Biochemist: The target is the toxin RelE: MDYKIKFLKNVTEKDLPSLPIKIESRVNKAIQERLTVDPVNLGEPLYHSFKGFRRLRVGDYRIMYCADTTKHEVTIVTIGHRDTIYEKALKVLKNHVFQ

The starting binder is a nanobody: QVQLQESGGGLVQPGGSLRLSCAASGFNLGSSAMYWVRQAPEKGLEWVSTIFNRGGFTYYKDSVKGRFTVSRDNAKNTLYLQMNSLKPEDAAQYYCAKPSGSIVTINGPDEDKIYRGQGTQVTVSS

Where do they meet?

Structural biologist: The binder's CDR3 pairs backbone to backbone with a target strand at I5 and F7, among the target lysines K4, K6 and K9. CDR2 covers the neighbouring helices, around target T12, L16, E24 and N28. Numbering is sequential along each chain and follows no antibody scheme. All structures and effects here come from comparing computed predictions, not from measurements.

Biochemist: The first replacement is S31K, at a CDR1 serine that only grazes target E13. Is the binder predicted to bind better?

Structural biologist: No, about the same. The lysine also just brushes E13, so this position is probably too peripheral to matter much. The starting design remains our baseline, the best so far.

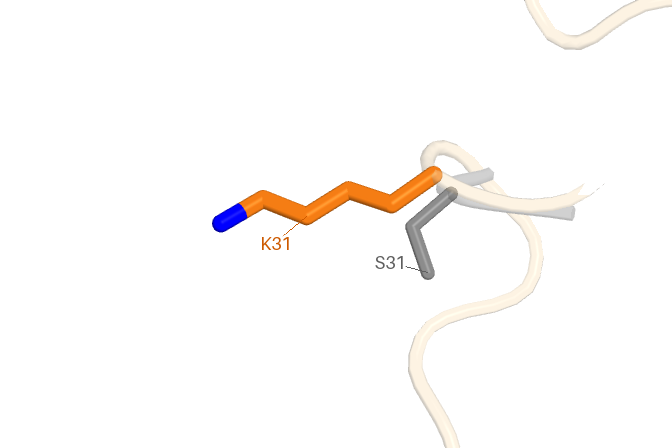
S31K, with the old side chain gray and the new one orange; target residues, blue in close-ups, are too distant to be drawn here. Throughout, dashed lines are the polar contacts of just the one model drawn; some don't hold up in repeat predictions, and the text doesn't count them.

Biochemist: Binder F57, in CDR2, rests on target L16, E24 and N28. How does F57K rank against the baseline?

Structural biologist: The baseline is predicted to bind more strongly. The variant has no reliable pose, so contacts cannot explain why, though a charge may be unwelcome in this partly nonpolar spot.

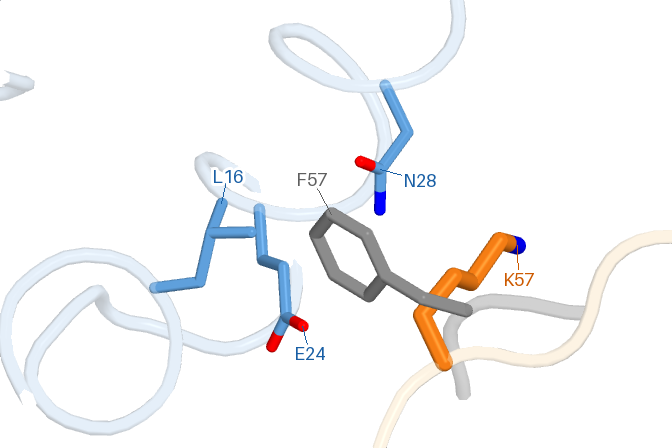
F57K, with target L16, E24 and N28.

Biochemist: What is the verdict on F57H, S102W and V104W together?

Structural biologist: Besides that same phenylalanine, these replace two CDR3 residues: S102 pairs with the backbone of target K9, and V104 pairs with target F7 while touching T12. The prediction is strongly detrimental, with no dependable pose. Two tryptophans may crowd the paired backbones, but no single replacement can be blamed.

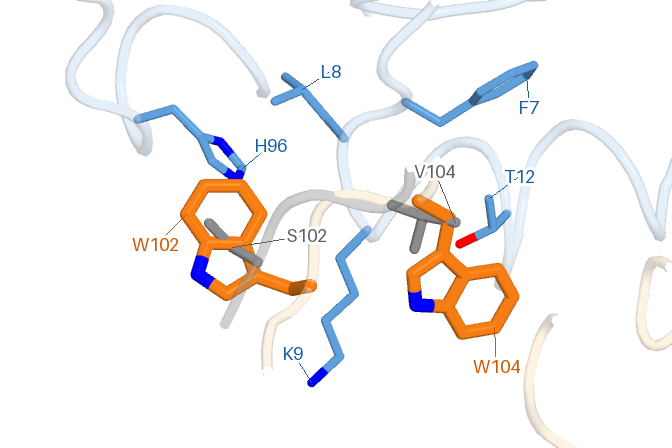
V104W and S102W, with target F7, L8, K9 and T12.

Biochemist: Binder I103, in CDR3, lies against target K6. What impact does I103E have?

Structural biologist: Predicted binding strength is unaffected. The glutamate keeps that contact and adds a salt bridge to K6. Such a pair may only repay the cost of taking water from both charges. The baseline keeps its isoleucine.

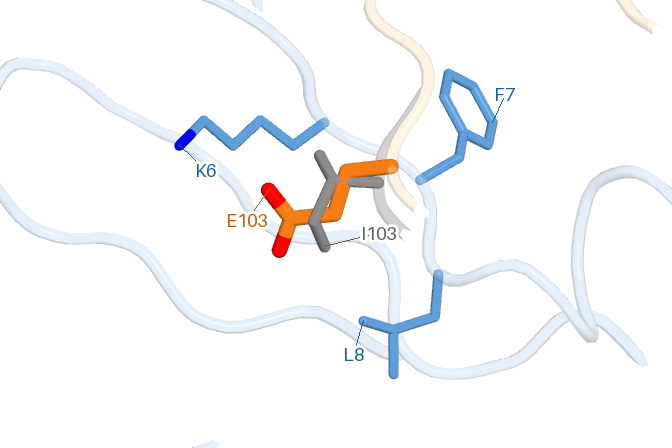
I103E, with target K6, F7 and L8.

Biochemist: In CDR3, S102 and G108 hydrogen-bond through their backbones to target K9 and K4, respectively. Does the binder do better with S102D and G108R?

Structural biologist: Yes, far better in the prediction, and this becomes the baseline. Binder D102 forms a salt bridge with target K9. Binder R108 keeps the bond to target K4, lies along that lysine, and reaches target D2 with a salt bridge and a hydrogen bond to its backbone. Both charges complement their neighbours, but this design cannot separate their contributions.

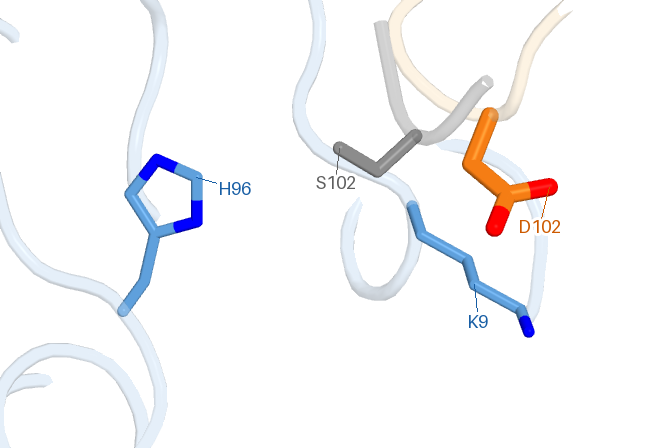
S102D, with target K9 and H96.

Biochemist: Binder I103 now touches target K6 and L8, while R108 holds target D2 and K4. Which ranks higher, the baseline or I103V with R108S?

Structural biologist: The baseline, by a large computed margin. The valine keeps K6 but loses L8, and the serine gives up D2 and hardly meets K4. Both shorter side chains seem to lack reach.

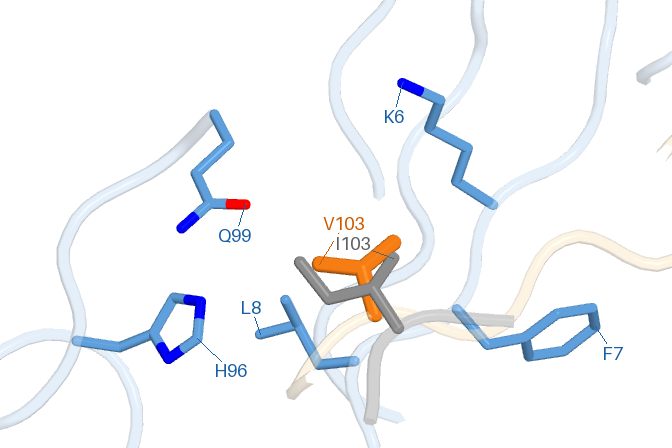
I103V, with target K6, F7 and L8.

Biochemist: And the verdict on R108S alone, replacing that same arginine at target D2 and K4?

Structural biologist: Strongly detrimental to predicted binding. The bonds to D2 disappear again, and K4 is only grazed. Losing the arginine is enough for a large drop, which suggests that it anchors CDR3 at the start of the target strand.

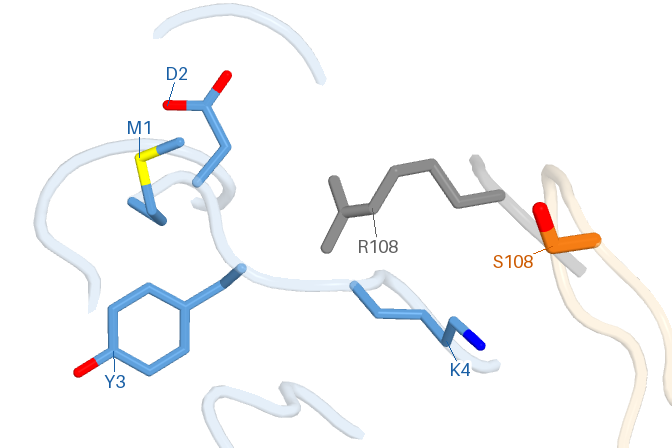
R108S, with target M1, D2, Y3 and K4.

Biochemist: Binder V104 pairs with target F7 and leans on T12. How does V104D affect binding?

Structural biologist: Computed binding strength falls sharply. Yet the aspartate keeps the backbone pairing and adds a salt bridge to target K9 and a hydrogen bond to T12, so its contacts do not explain the loss. Partly burying a carboxylate may cost more than those bonds return, and it may compete with binder D102 for K9.

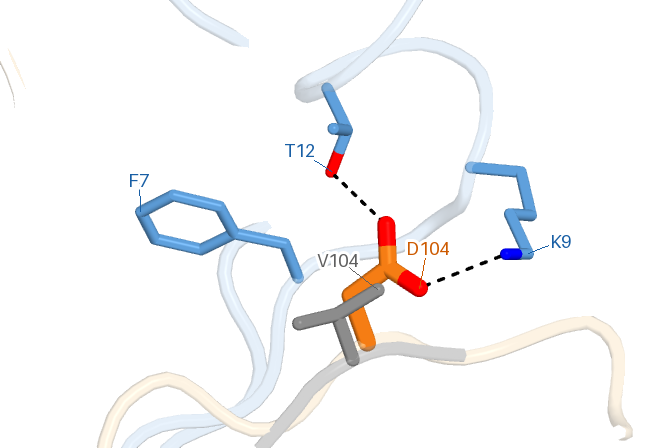
V104D, with target F7, K9 and T12.

Biochemist: Does the binder do better than the baseline with R54L, V104D and D110S combined?

Structural biologist: Binder R54, in CDR2, bonds to the backbone of target P17 and L19 and forms a salt bridge with E24. Binder V104 sits at target F7 and T12, and binder D110 pairs its charge with target K4. With all three replaced, the prediction is far worse, and no trustworthy pose emerges. V104D could account for that alone, so we learn little about the other two.

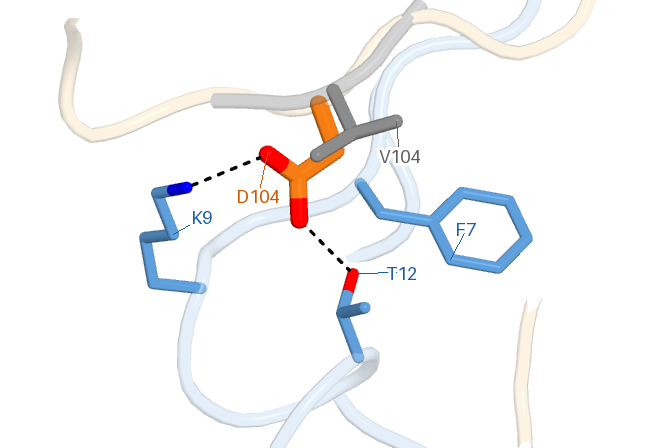
V104D in the combined design, with target F7, K9 and T12.

Biochemist: Rank D102N, N107L and R108K, taken together, against the baseline.

Structural biologist: Binder D102 and R108 form salt bridges with target K9 and D2, while binder N107 bonds to the backbone of target Y3 and I5 and touches K4. The baseline is predicted to be much stronger. In the variant, N102 makes only a backbone bond to K9, and L107 and K108 scarcely reach the target. Leucine has no side-chain group for hydrogen bonding, and lysine apparently fails to mimic arginine here, though the loss cannot be apportioned.

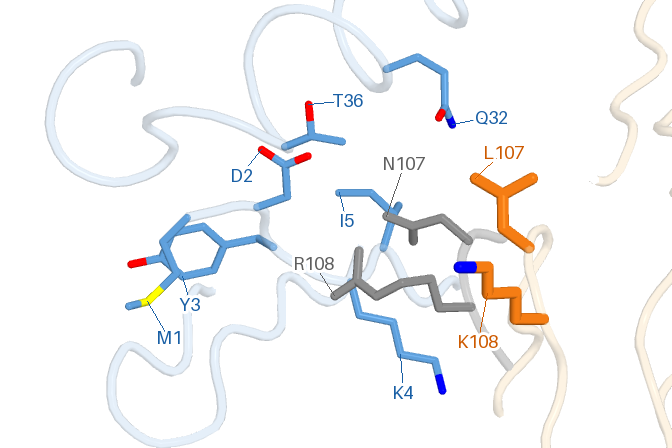
N107L and R108K, with target D2, Y3, K4, I5 and Q32.

Biochemist: Binder G56, in CDR2, only skims target E24 and N28. Your verdict on G56I?

Structural biologist: Beneficial, as modelled, and it joins the baseline. The isoleucine settles against target I21, E24 and S25, and its backbone bonds to N28. It probably helps by covering helix surface that glycine leaves open in this design.

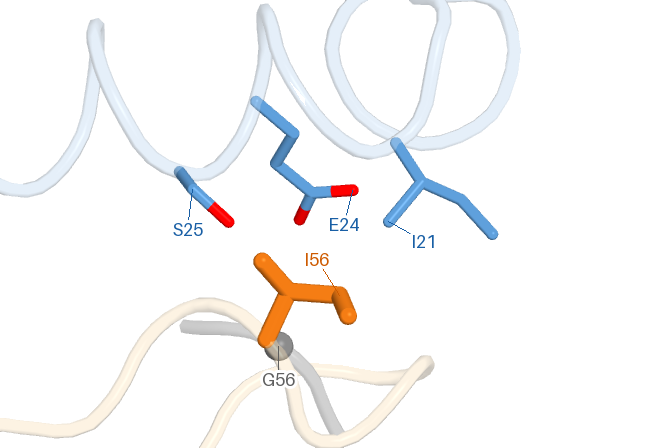
G56I, with target I21, E24 and S25.

Biochemist: What is the impact of F57D with N107R?

Structural biologist: Binder F57 now contacts target F7, N28 and I31, and binder N107 still bonds to the backbone of target Y3 and I5. With both replaced, expected binding strength decreases. The aspartate bonds to N28 but sits near the like charge of target E24, and binder I56 loses much of its hold on the helix. The arginine forfeits the asparagine's bonds. Either replacement could be responsible.

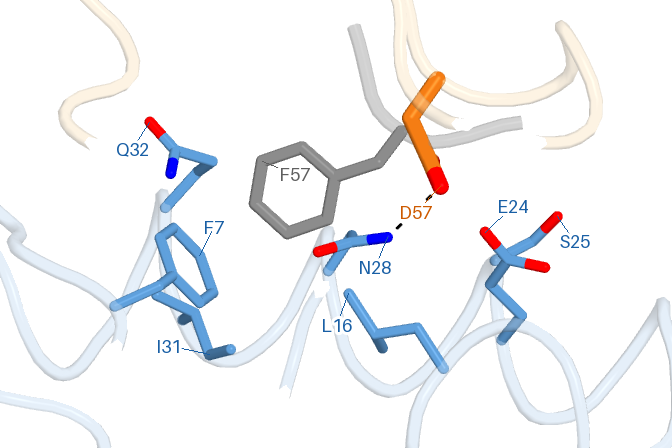
F57D, with target F7, E24, N28 and I31.

Biochemist: Next are N53P, F57S and P109I. Binder N53, in CDR2, now barely meets target T12 and E13, F57 sits as you just described, and P109, in CDR3, has no lasting target contact. Is binding better?

Structural biologist: Yes, it is predicted to be better, and all three enter the baseline. Binder P53 rests on target T12, and binder S57 hydrogen-bonds to target E24 while touching N28. Binder I109 finds no consistent partner. Proline may stiffen CDR2, and a neutral hydroxyl may suit E24, but neither is tested alone. An aromatic ring at 57 is evidently dispensable in this setting.

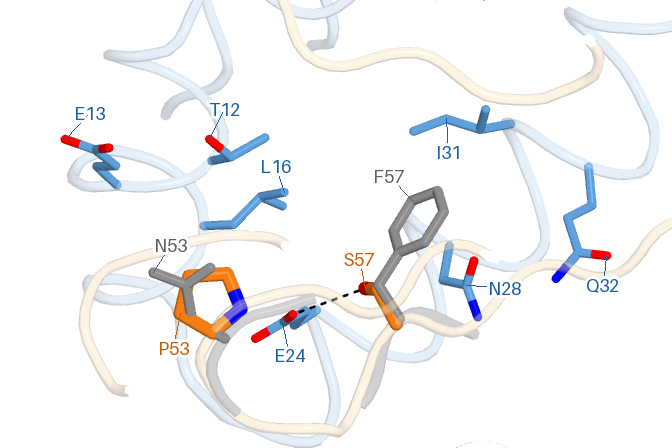
F57S and N53P, with target T12, E13, E24 and N28.

Biochemist: Which is stronger, this baseline or a design with R54G, I56G and D102S?

Structural biologist: Binder R54 bonds to the backbone of target L16, P17 and L19 and bridges to E24. Binder I56 covers target I21, E24 and S25, and binder D102 now pairs with the backbone of target K9. The two designs look equivalent in the prediction, so the baseline stays. Neither glycine holds the target, while S102 lies against K9. New hydrogen bonds from binder S57 and Y60 to target N28 and Q32 may compensate, so the value of I56 seems to depend on its surroundings.

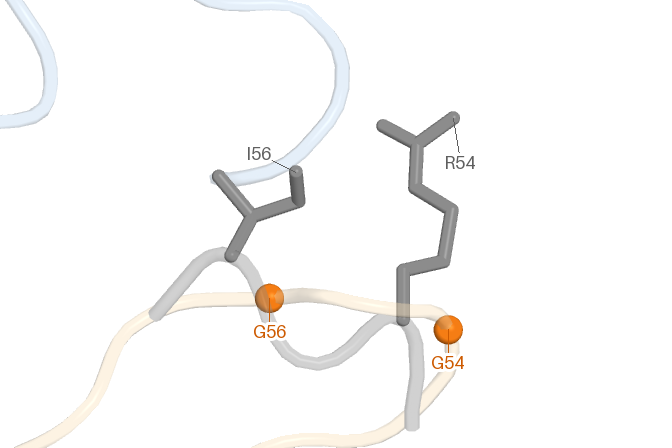
R54G and I56G, with the old binder laid onto the new pose and no target residue near enough to draw.

Biochemist: What is the verdict on I56D with T58S? Binder I56 covers that same helix patch, and the backbone of binder T58 bonds to target Q32.

Structural biologist: Neutral for predicted binding, and neither is kept. The aspartate only grazes target E24, the serine has no stable contact, and binder R54 loses its salt bridge. Binder S57 and Y60 again pick up target N28 and Q32, suggesting that CDR2 has more than one comparable way to sit.

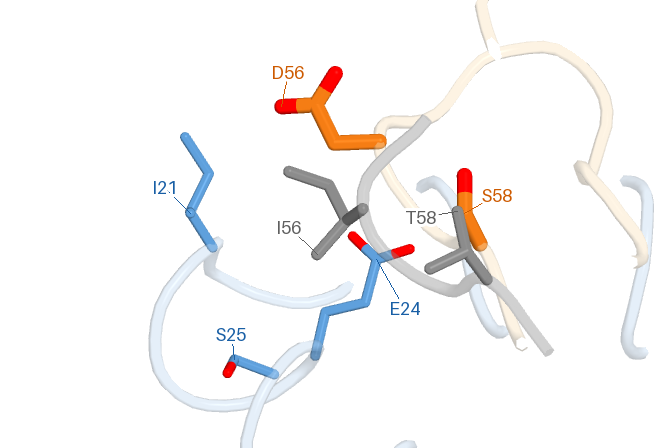
I56D and T58S, with target I21, E24 and S25.

Biochemist: In the baseline, binder R54 still engages target E24 and the backbone around P17. What does R54V do to binding?

Structural biologist: Predicted binding strength increases, making this the baseline. The valine simply rests on P17, while binder I56 and S57 gain backbone bonds to E24, and S57 also bonds to target N28. Removing the arginine may free E24 for these neighbours, with valine preserving a nonpolar contact that glycine lacks.

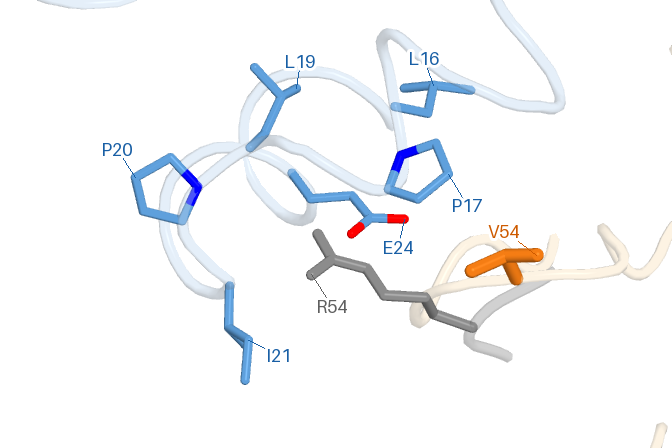
R54V, with target L16, P17, L19 and E24.

Biochemist: Binder I103 touches target K6 and L8. Binder R108 now lies on target K4 and bonds to the backbone of D2, K71 and H72. Is binding better with I103V and R108P?

Structural biologist: No, the prediction is far worse, and the baseline stands. The pose shifts, the valine loses L8, and the proline makes no persistent contact. Proline cannot donate the arginine's hydrogen bonds, and the R108S result makes that the likelier cause, although I103V is never tested alone.

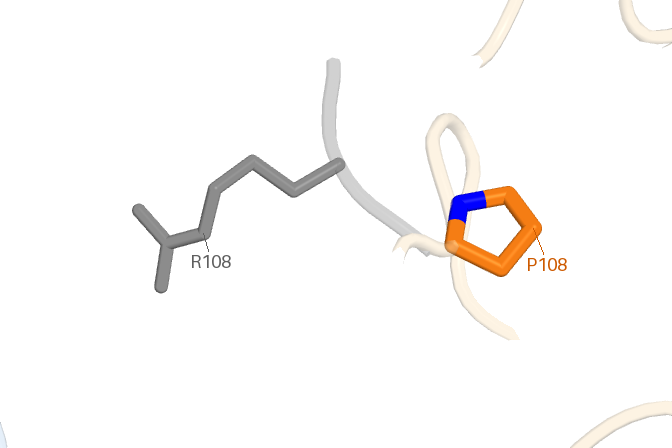
R108P, with the old binder laid onto the new pose and no target residue near enough to draw.

Biochemist: Which design comes out best overall?

Structural biologist: The one carrying N53P, R54V, G56I, F57S, S102D, G108R and P109I. It is predicted to bind far better than the start, with a confidently modelled interface: QVQLQESGGGLVQPGGSLRLSCAASGFNLGSSAMYWVRQAPEKGLEWVSTIFPVGISTYYKDSVKGRFTVSRDNAKNTLYLQMNSLKPEDAAQYYCAKPSGDIVTINRIDEDKIYRGQGTQVTVSS

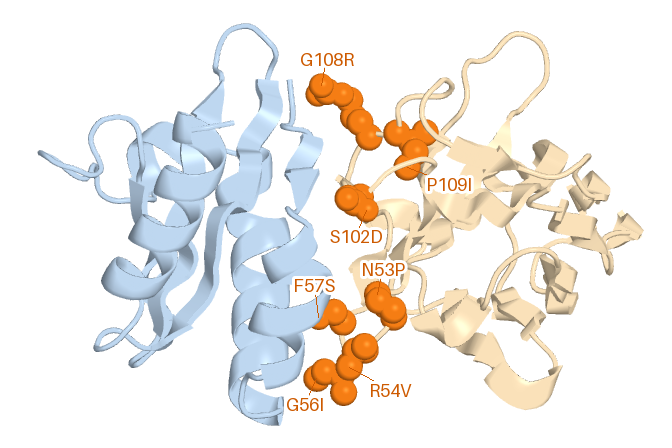
The final complex, with the target pale blue, the binder pale orange and the side chains that differ from the start as orange spheres.

Biochemist: So what does this target want from a binder?

Structural biologist: The predictions favor a CDR3 that pairs with target F7 and I5 through binder V104 and I106, plus an arginine at 108 that reaches the target backbone around D2. Valine at 104 and arginine at 108 have the clearest support. Binder N107 adds a hydrogen bond to the target backbone, and binder D102 and D110 face target K9 and K4, but their separate worth is untested, and 102 can also accommodate serine.

In CDR2, they favor compact nonpolar residues at 53, 54 and, less consistently, 56, against target T12, P17 and I21. A small neutral residue at 57 hydrogen-bonds to target E24 and N28, while the unchanged binder F52 and Y59 cover target F7.

They argue against aspartate at 104, a short side chain at 108 and a charge at 57, and more tentatively against bulky residues at 102 and 104 or replacing N107. An extra salt bridge alone is no assurance of stronger predicted binding.